# Nanobody substitutions against a putative nucleotidyltransferase from Bacteroidota

A phenylalanine on a target helix, touched by all three CDRs of the starting nanobody, marks a largely hydrophobic site on this putative nucleotidyltransferase. All structures and binding effects are computed predictions, unmeasured and possibly mistaken.

Target sequence: MEIINIHTKTLERLCQKYSVKRMYVFGSVTTPLFTQESDLDFLIDFDDKLDFATYANNFFLLQEELSNLFHRKIDLITEKSLRNPYLIESINASKKMIYGSE

Starting nanobody: QVQLQESGGGLVQAGGSLRLSCAASGRTSNLIMYGWFRQAPGKEREFVAAIVIKIDLTKYVDSVKGRFTISRDNSKNTVYLEMNSLKPEDTAVYYCGAIRKFSSLYENDGRYDYWGQGTQVTVSS

Modelled complex:
């Protein structure tokens, strides 16, 4: 979690810039097994009012900016794209909110 | 190179259903978006639906909303168009297109990098 906490202010700006309503981290970054070789896994939900073009554009731009910020592979997932109940359970068990509110 | 092949067209009565498939082969790993277009006789090719692969974000032209569903199967590099409650005005050649980079001009067929040959859908009254 230290790598996330160092960048809290930048992450807030990115979420505001790209209309992210909520952002979580999940997976290895929430555990002691996290290393410099580990991927960063993010789960997001965008503002409900975004049209198709803005939603898609913001997703790909945010992914690029996170990759540039952390200098590693970013796995960015939207809440709306989750279908598999076992994956949802796994994510919910480890996820930690870093921006936004329920 | 990417090759797209549509299938599933045919003749169906009004109110019927068809499922179109768009199978992608070749260097498909960089594709981010698929679109379905259609061209009726004497008309320009028009946008029907699109899907952004990674996030399953979809868009439909208003005339097909609630009747058509675009979806994908990543394991088969295949995109589908499920067409229900078909009407005679849905009669057209249906084309699948693919894009390597997202564009806000996704309804413009000139923005698509790859195209299939098309499949005929005919809806009789």
């Amino acid at each position: 979690m230290e790598i996330i906490n160092i960048h809290t202010k930048t992450l807030e700006r990115l979420c505001q810039k790209y209309s992210v309503k909520r952002m979580y981290v999940f997976g290895s970054v929430t555990t002691p097994l996290f290393t410099q070789e580990s991927d960063l896994d993010f789960l997001i939900d965008f503002d409900d009012k975004l049209d198709f073009a803005t939603y898609a554009n913001n997703f790909f731009l945010l992914q690029e900016e996170l990759s540039n910020l952390f200098h590693r592979k970013i796995d960015l997932i939207t809440e709306k794209s989750l279908r598999n109940p076992y994956l949802i359970e796994s994510i919910n068990a480890s996820k930690k909110m870093i921006y936004g509110s329920e | 190179q990417v090759q797209l092949q549509e299938s599933g067209g045919g003749l169906v009565q009004a109110g019927g259903s068809l499922r179109l498939s768009c199978a992608a082969s070749g260097r498909t790993s960089n594709l981010i978006m698929y679109g379905w277009f259609r061209q009726a006789p004497g008309k320009e090719r028009e946008f029907v639906a699109a899907i952004v692969i990674k996030i399953d974000l979809t868009k439909y032209v208003d005339s097909v909303k609630g009747r058509f569903t675009i979806s994908r199967d990543n394991s088969k590099n295949t995109v589908y168009l499920e067409m229900n409650s078909l009407k005679p005005e849905d009669t057209a050649v249906y084309y699948c297109g693919a894009i390597r980079k997202f564009s806000s001009l996704y309804e413009n067929d000139g923005r698509y990098d790859y195209w299939g040959q098309g499949t005929q859908v005919t809806v009789s009254s």

Numbering is sequential along each chain. The phenylalanine is target Phe52, and its helical neighbours include Ala53, Tyr55, Ala56, Asn57, Phe59 and Phe60. Each candidate makes substitutions in the incumbent, the best nanobody so far, and is compared with it.

## Candidate 1

Changing lysine 101 to arginine in CDR3 leaves the modelled interface about the same. Neither cationic side chain holds a target contact. Binder Ile55 gains packing on target Thr78, without evident benefit, and the starting design remains the incumbent.

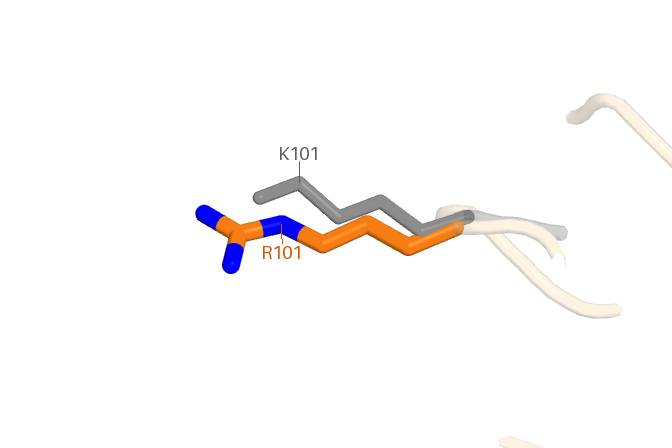
Lysine 101 to arginine, with the old side chain gray and the new orange; target residues, blue in these close-ups, are too distant to appear. Here and below, any dashes link polar atoms that lie close in one sampled model; the text goes by what most predictions agree on, which may be fewer bonds.

## Candidate 2

With isoleucine 99 to glycine in CDR3, the modelled interface is essentially unchanged. Neither residue steadily contacts the target. Elsewhere, binder Ile55 gains target Ala56 while binder Met33 loses target Phe52, perhaps an even trade. The glycine is not retained.

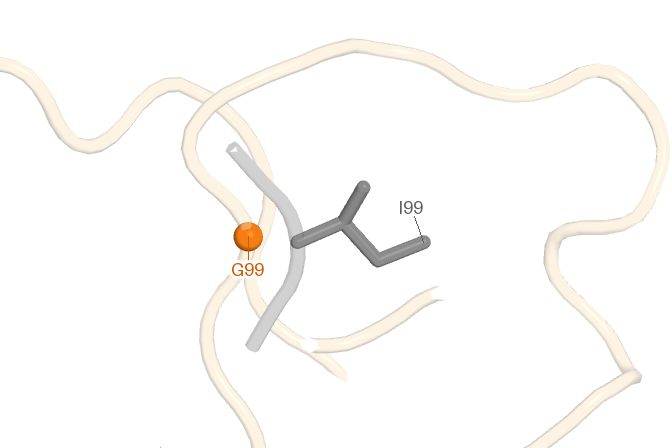
Isoleucine 99 to glycine, with no target residue nearby.

## Candidate 3

Methionine 33 to leucine in CDR1, paired with lysine 101 to arginine, makes no appreciable difference to the modelled interface. The methionine packs against target Phe52, whereas the shorter leucine only grazes it; position 101 still lacks a partner. The incumbent stands.

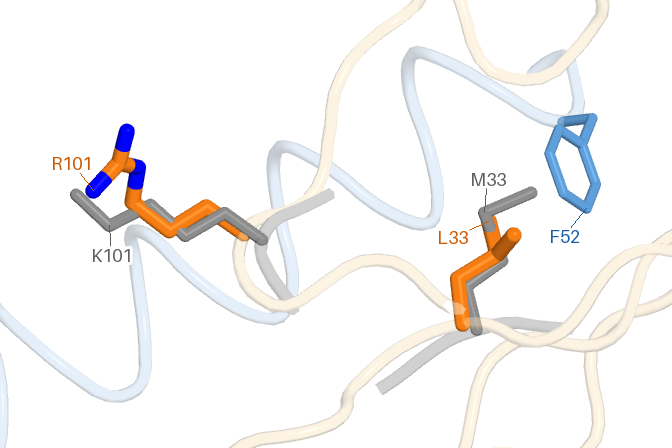
Methionine 33 to leucine and lysine 101 to arginine, with target Phe52.

## Candidate 4

On changing leucine 57 to phenylalanine in CDR2, the modelled interface deteriorates sharply. The leucine nestles against target Phe52, Tyr55 and Ala56, but the variant cannot be placed reliably. A rigid ring probably fits this space poorly despite being hydrophobic, and the leucine stays.

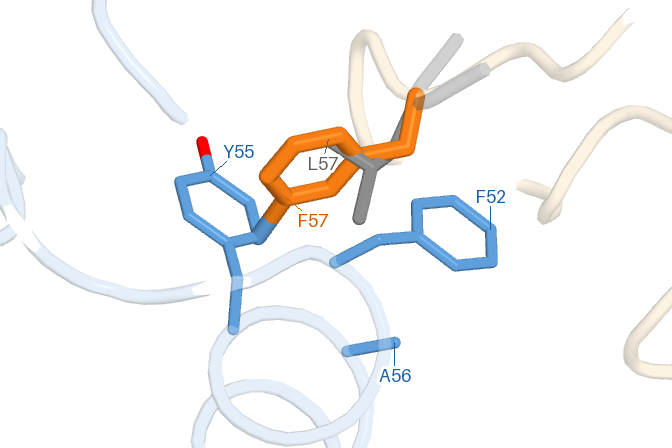
Leucine 57 to phenylalanine, with target Phe52, Tyr55 and Ala56.

## Candidate 5

Aspartate 56 to valine in CDR2 accompanies phenylalanine 102 to isoleucine in CDR3, and the modelled interface deteriorates severely. The aspartate has no steady partner, whereas the phenylalanine spans target Phe52, Ala53, Ala56, Asn57 and Phe60. Losing that broad ring could explain the uncertain binding geometry, though neither substitution is isolated. Both are dropped.

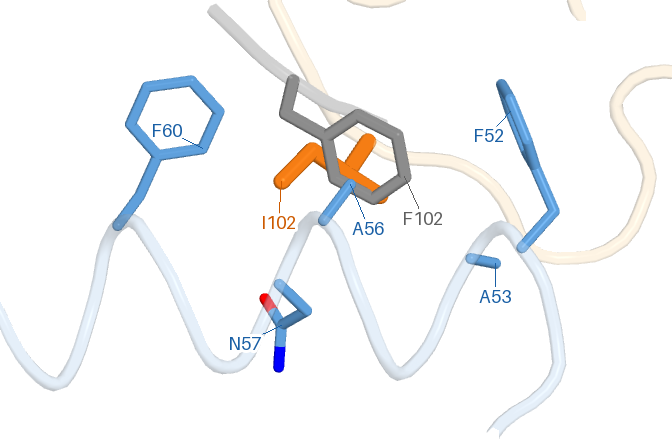
Phenylalanine 102 to isoleucine, with target Phe52, Ala53, Ala56, Asn57 and Phe60.

## Candidate 6

Arginine 111 to lysine in CDR3 has little effect on the modelled interface. The charge is conserved and neither side chain engages the target. The incumbent is kept.

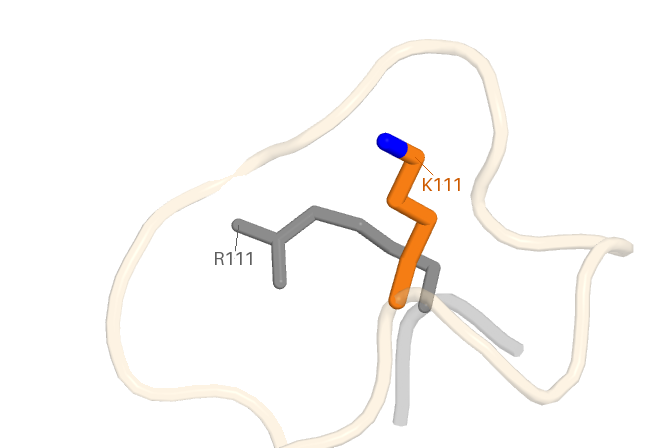
Arginine 111 to lysine, with no target residue in range.

## Candidate 7

When leucine 57 to phenylalanine joins serine 104 to threonine in CDR3, the modelled interface deteriorates steeply. The serine only brushes target Ala53, and the variant finds no dependable orientation. The phenylalanine alone suffices for such a loss, so little is learned about threonine. Neither is kept.

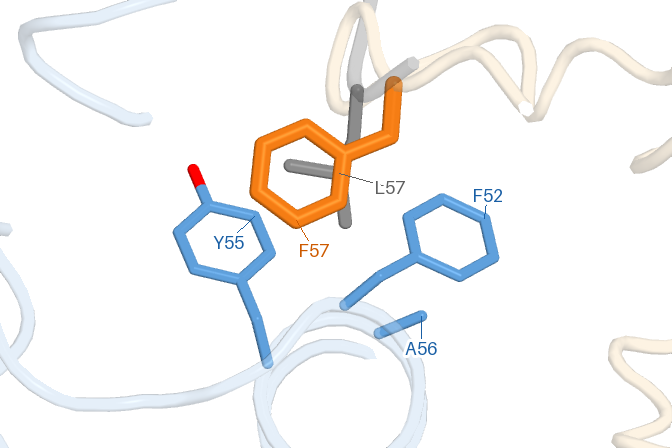
Leucine 57 to phenylalanine, beside target Phe52, Tyr55 and Ala56.

## Candidate 8

After tyrosine 106 to asparagine in CDR3, the modelled interface holds roughly level. Aromatic packing on target Phe52 gives way to a glancing contact with target Ala53, which binder Phe102 stops packing against. The tyrosine appears dispensable here, but remains in the incumbent.

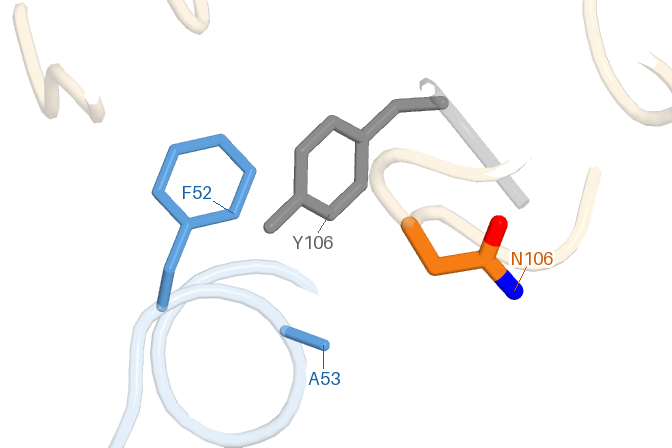
Tyrosine 106 to asparagine, with target Phe52 and Ala53.

## Candidate 9

This candidate combines isoleucine 55 to glycine, leucine 57 to methionine, phenylalanine 102 to valine and tyrosine 106 to lysine; the modelled interface deteriorates drastically. The original residues together cover target Phe52, Tyr55, Phe59 and Phe60. Removing so much nonpolar surface plausibly explains why no credible complex emerges, but individual effects are inseparable. All are discarded.

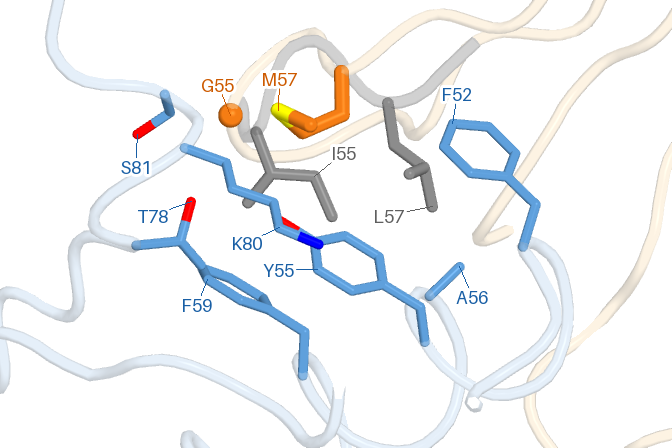
Leucine 57 to methionine and isoleucine 55 to glycine, with target residues including Phe52, Tyr55 and Phe59.

## Candidate 10

With isoleucine 32 to leucine in CDR1 and aspartate 56 to asparagine, the modelled interface deteriorates. Position 32 still packs on target Phe60, and the asparagine barely reaches target Ser81. Altered branching or the lost charge could be responsible; the contacts do not say. The incumbent stands.

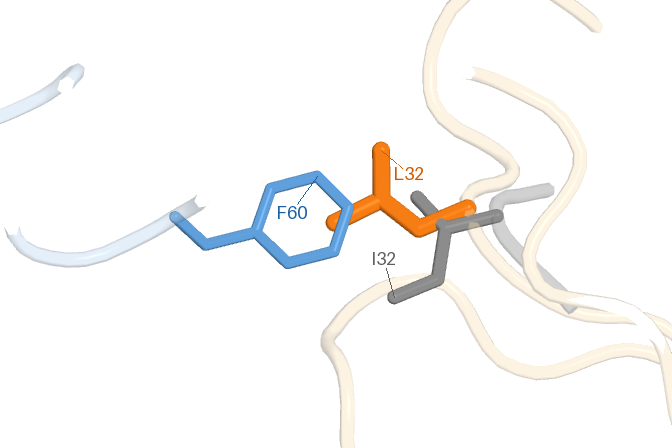
Isoleucine 32 to leucine, with target Phe60.

## Candidate 11

Isoleucine 32 to valine, leucine 57 to phenylalanine, threonine 58 to serine and tyrosine 106 to aspartate come together, and the modelled interface deteriorates greatly. The original residues meet target Phe60 or Phe52, the threonine only marginally, while the variant's placement is uncertain. Phenylalanine 57 may mask the other effects. The set is dropped.

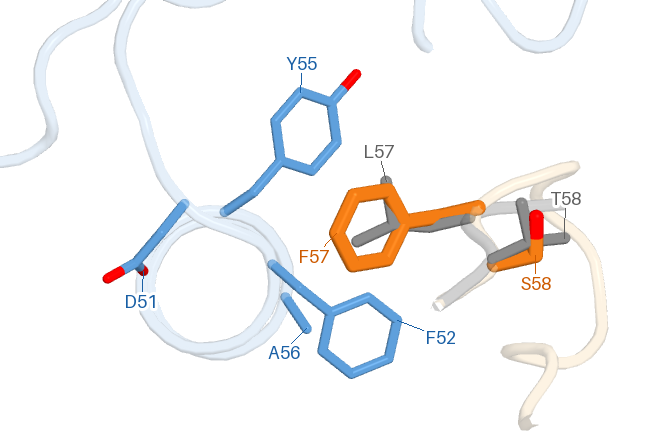
Leucine 57 to phenylalanine and threonine 58 to serine, overlaid on the earlier pose near target Phe52, Tyr55 and Ala56.

## Candidate 12

With isoleucine 32 to valine alone, the modelled interface improves. Both residues pack on target Phe60, so the contacts offer no clear explanation. Valine keeps the beta branch with one carbon fewer and may sit more comfortably against the ring. This becomes the incumbent.

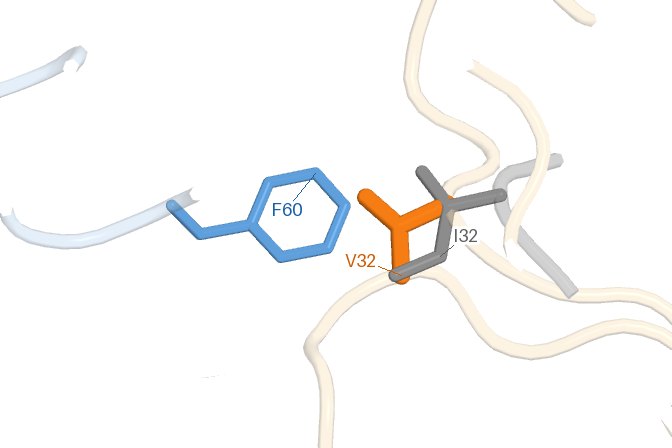
Isoleucine 32 to valine, with target Phe60.

## Candidate 13

Leucine 57 to tyrosine makes the modelled interface deteriorate sharply. The snug contact with target Phe52, Tyr55 and Ala56 gives way to an unresolved binding mode. As with phenylalanine, the inference is a mismatch of shape, and leucine is retained.

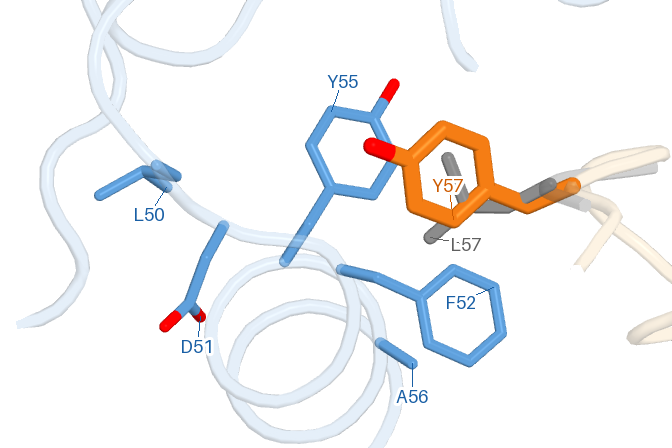
Leucine 57 to tyrosine, with target residues including Phe52, Tyr55 and Ala56.

## Candidate 14

Pairing valine 52 to isoleucine with leucine 57 to phenylalanine, both in CDR2, makes the modelled interface deteriorate severely. The valine bridges target Phe52 and Phe60; the variant has no trustworthy placement. Isoleucine cannot be judged apart from the ring at 57, and neither is adopted.

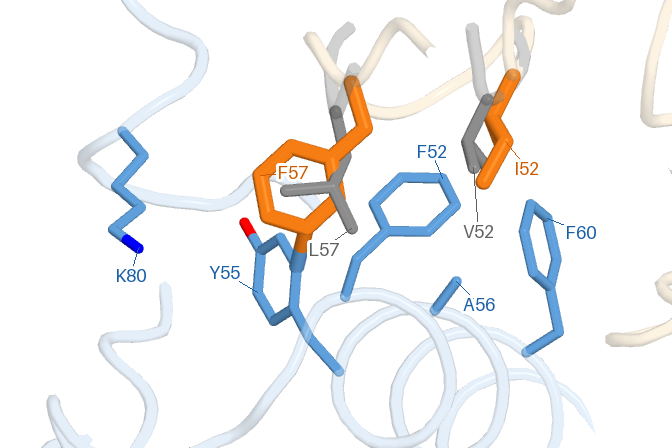
Valine 52 to isoleucine and leucine 57 to phenylalanine, with target residues including Phe52, Tyr55 and Phe60.

## Candidate 15

Under isoleucine 55 to valine, leucine 57 to alanine, lysine 59 to tyrosine and serine 104 to methionine, the modelled interface deteriorates greatly. The three original CDR2 residues lie against target Phe52, Tyr55, Ala56 and Phe59. Shrinking two may leave gaps, but without a reliable complex no single cause can be assigned. The incumbent stands.

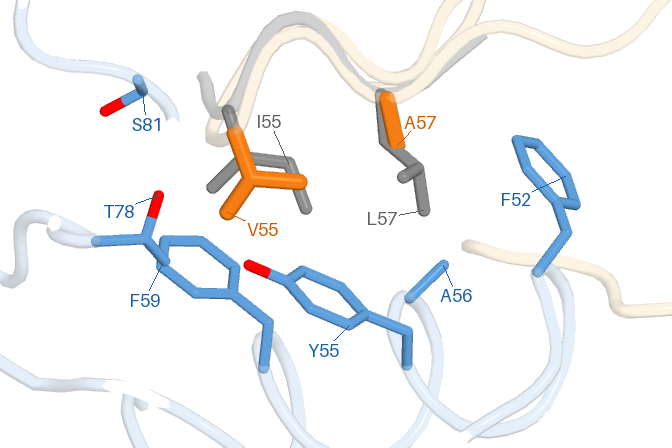
Isoleucine 55 to valine and leucine 57 to alanine, overlaid on the earlier pose near target Phe52, Tyr55 and Phe59.

## Candidate 16

Serine 104 to methionine is combined with arginine 111 to lysine, and the modelled interface improves. Where serine skims target Ala53, the longer methionine packs on both Ala53 and Asn57. Binder Asp56 also gains a salt bridge to target Arg83. Lysine 111 makes no steady contact and was neutral earlier, which suggests a role for methionine without isolating it. Both are carried forward.

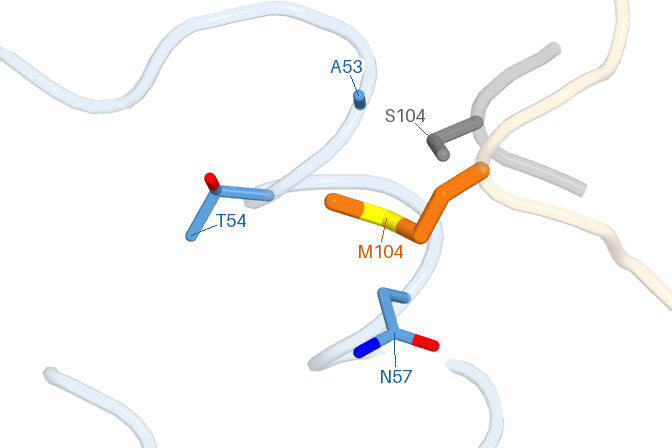
Serine 104 to methionine, with target Ala53, Thr54 and Asn57.

## Candidate 17

Following leucine 105 to glutamate in CDR3, the modelled interface improves. Neither residue holds a target contact, and the salt bridge from binder Asp56 to target Arg83 disappears, so the contacts leave the gain unexplained. Glutamate may simply suit a solvent-facing position. It joins the incumbent.

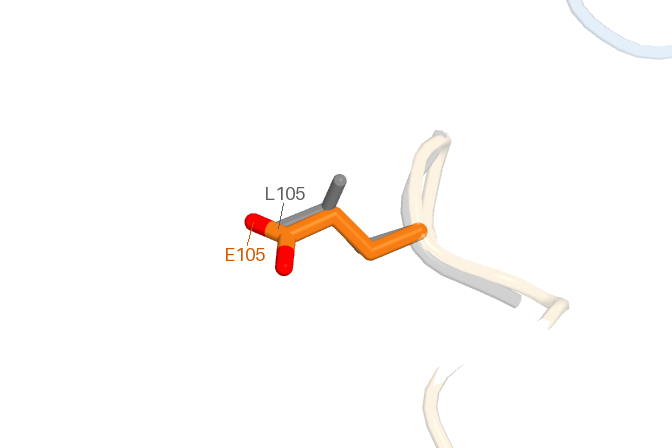
Leucine 105 to glutamate, with no target residue nearby.

## Candidate 18

With asparagine 30 to glutamate, methionine 33 to leucine, isoleucine 53 to proline and isoleucine 99 to methionine, the modelled interface improves. Binder Met33 only grazes target Phe52 in the incumbent, whereas leucine now packs against it. Binder Ala50 also reaches that ring, and the salt bridge to target Arg83 returns. The other three positions make no steady contact, though proline could stiffen CDR2. No substitution can be credited individually, and all four are kept.

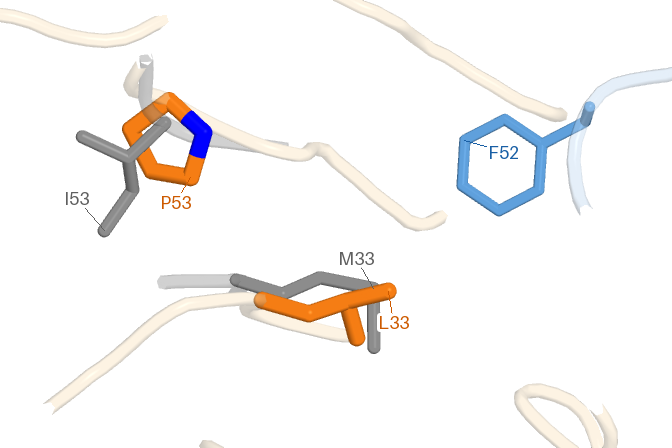
Methionine 33 to leucine and isoleucine 53 to proline, with target Phe52.

## The final design and what the site favors

Candidate 18 is the best overall, with a confidently modelled interface greatly improved over the start.

Final nanobody: QVQLQESGGGLVQAGGSLRLSCAASGRTSELVLYGWFRQAPGKEREFVAAIVPKIDLTKYVDSVKGRFTISRDNSKNTVYLEMNSLKPEDTAVYYCGAMRKFSMEYENDGKYDYWGQGTQVTVSS

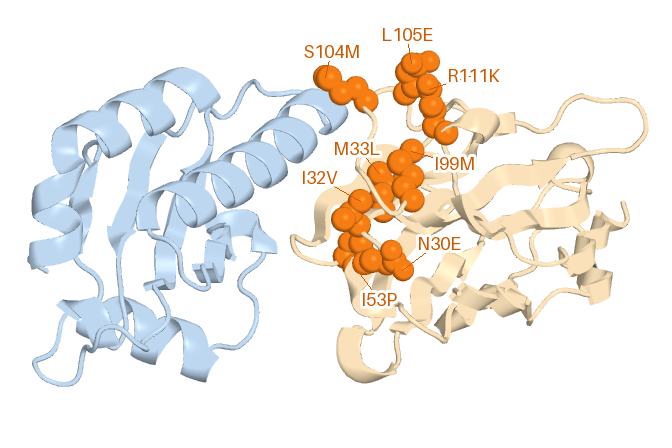
The final complex, with the target pale blue, the binder pale orange and side chains differing from the start as orange spheres.

The predictions favor close-fitting nonpolar side chains around the target's aromatic residues. Binder Leu33, Ala50, Val52, Leu57, Lys59 and Tyr106 surround target Phe52, while binder Val32, Val52 and Phe102 cover target Phe60. Binder Ile55 rests on target Tyr55, Phe59 and Thr78, and binder Met104 extends over target Ala53 and Asn57.

Polar contacts complete the model: binder Lys54 packs on target Phe59 and hydrogen-bonds to target Gln63, and binder Asp56 pairs with target Arg83, although that bridge comes and goes.

The clearest predicted preferences in the binder are leucine at 57 and valine over isoleucine at 32, with glutamate favored over leucine at the noncontacting position 105. Aromatic rings at 57 are the main thing to avoid. Shrinking Ile55, Leu57 or Phe102, or neutralizing Asp56, also looks unfavorable, though that evidence comes only from combined substitutions.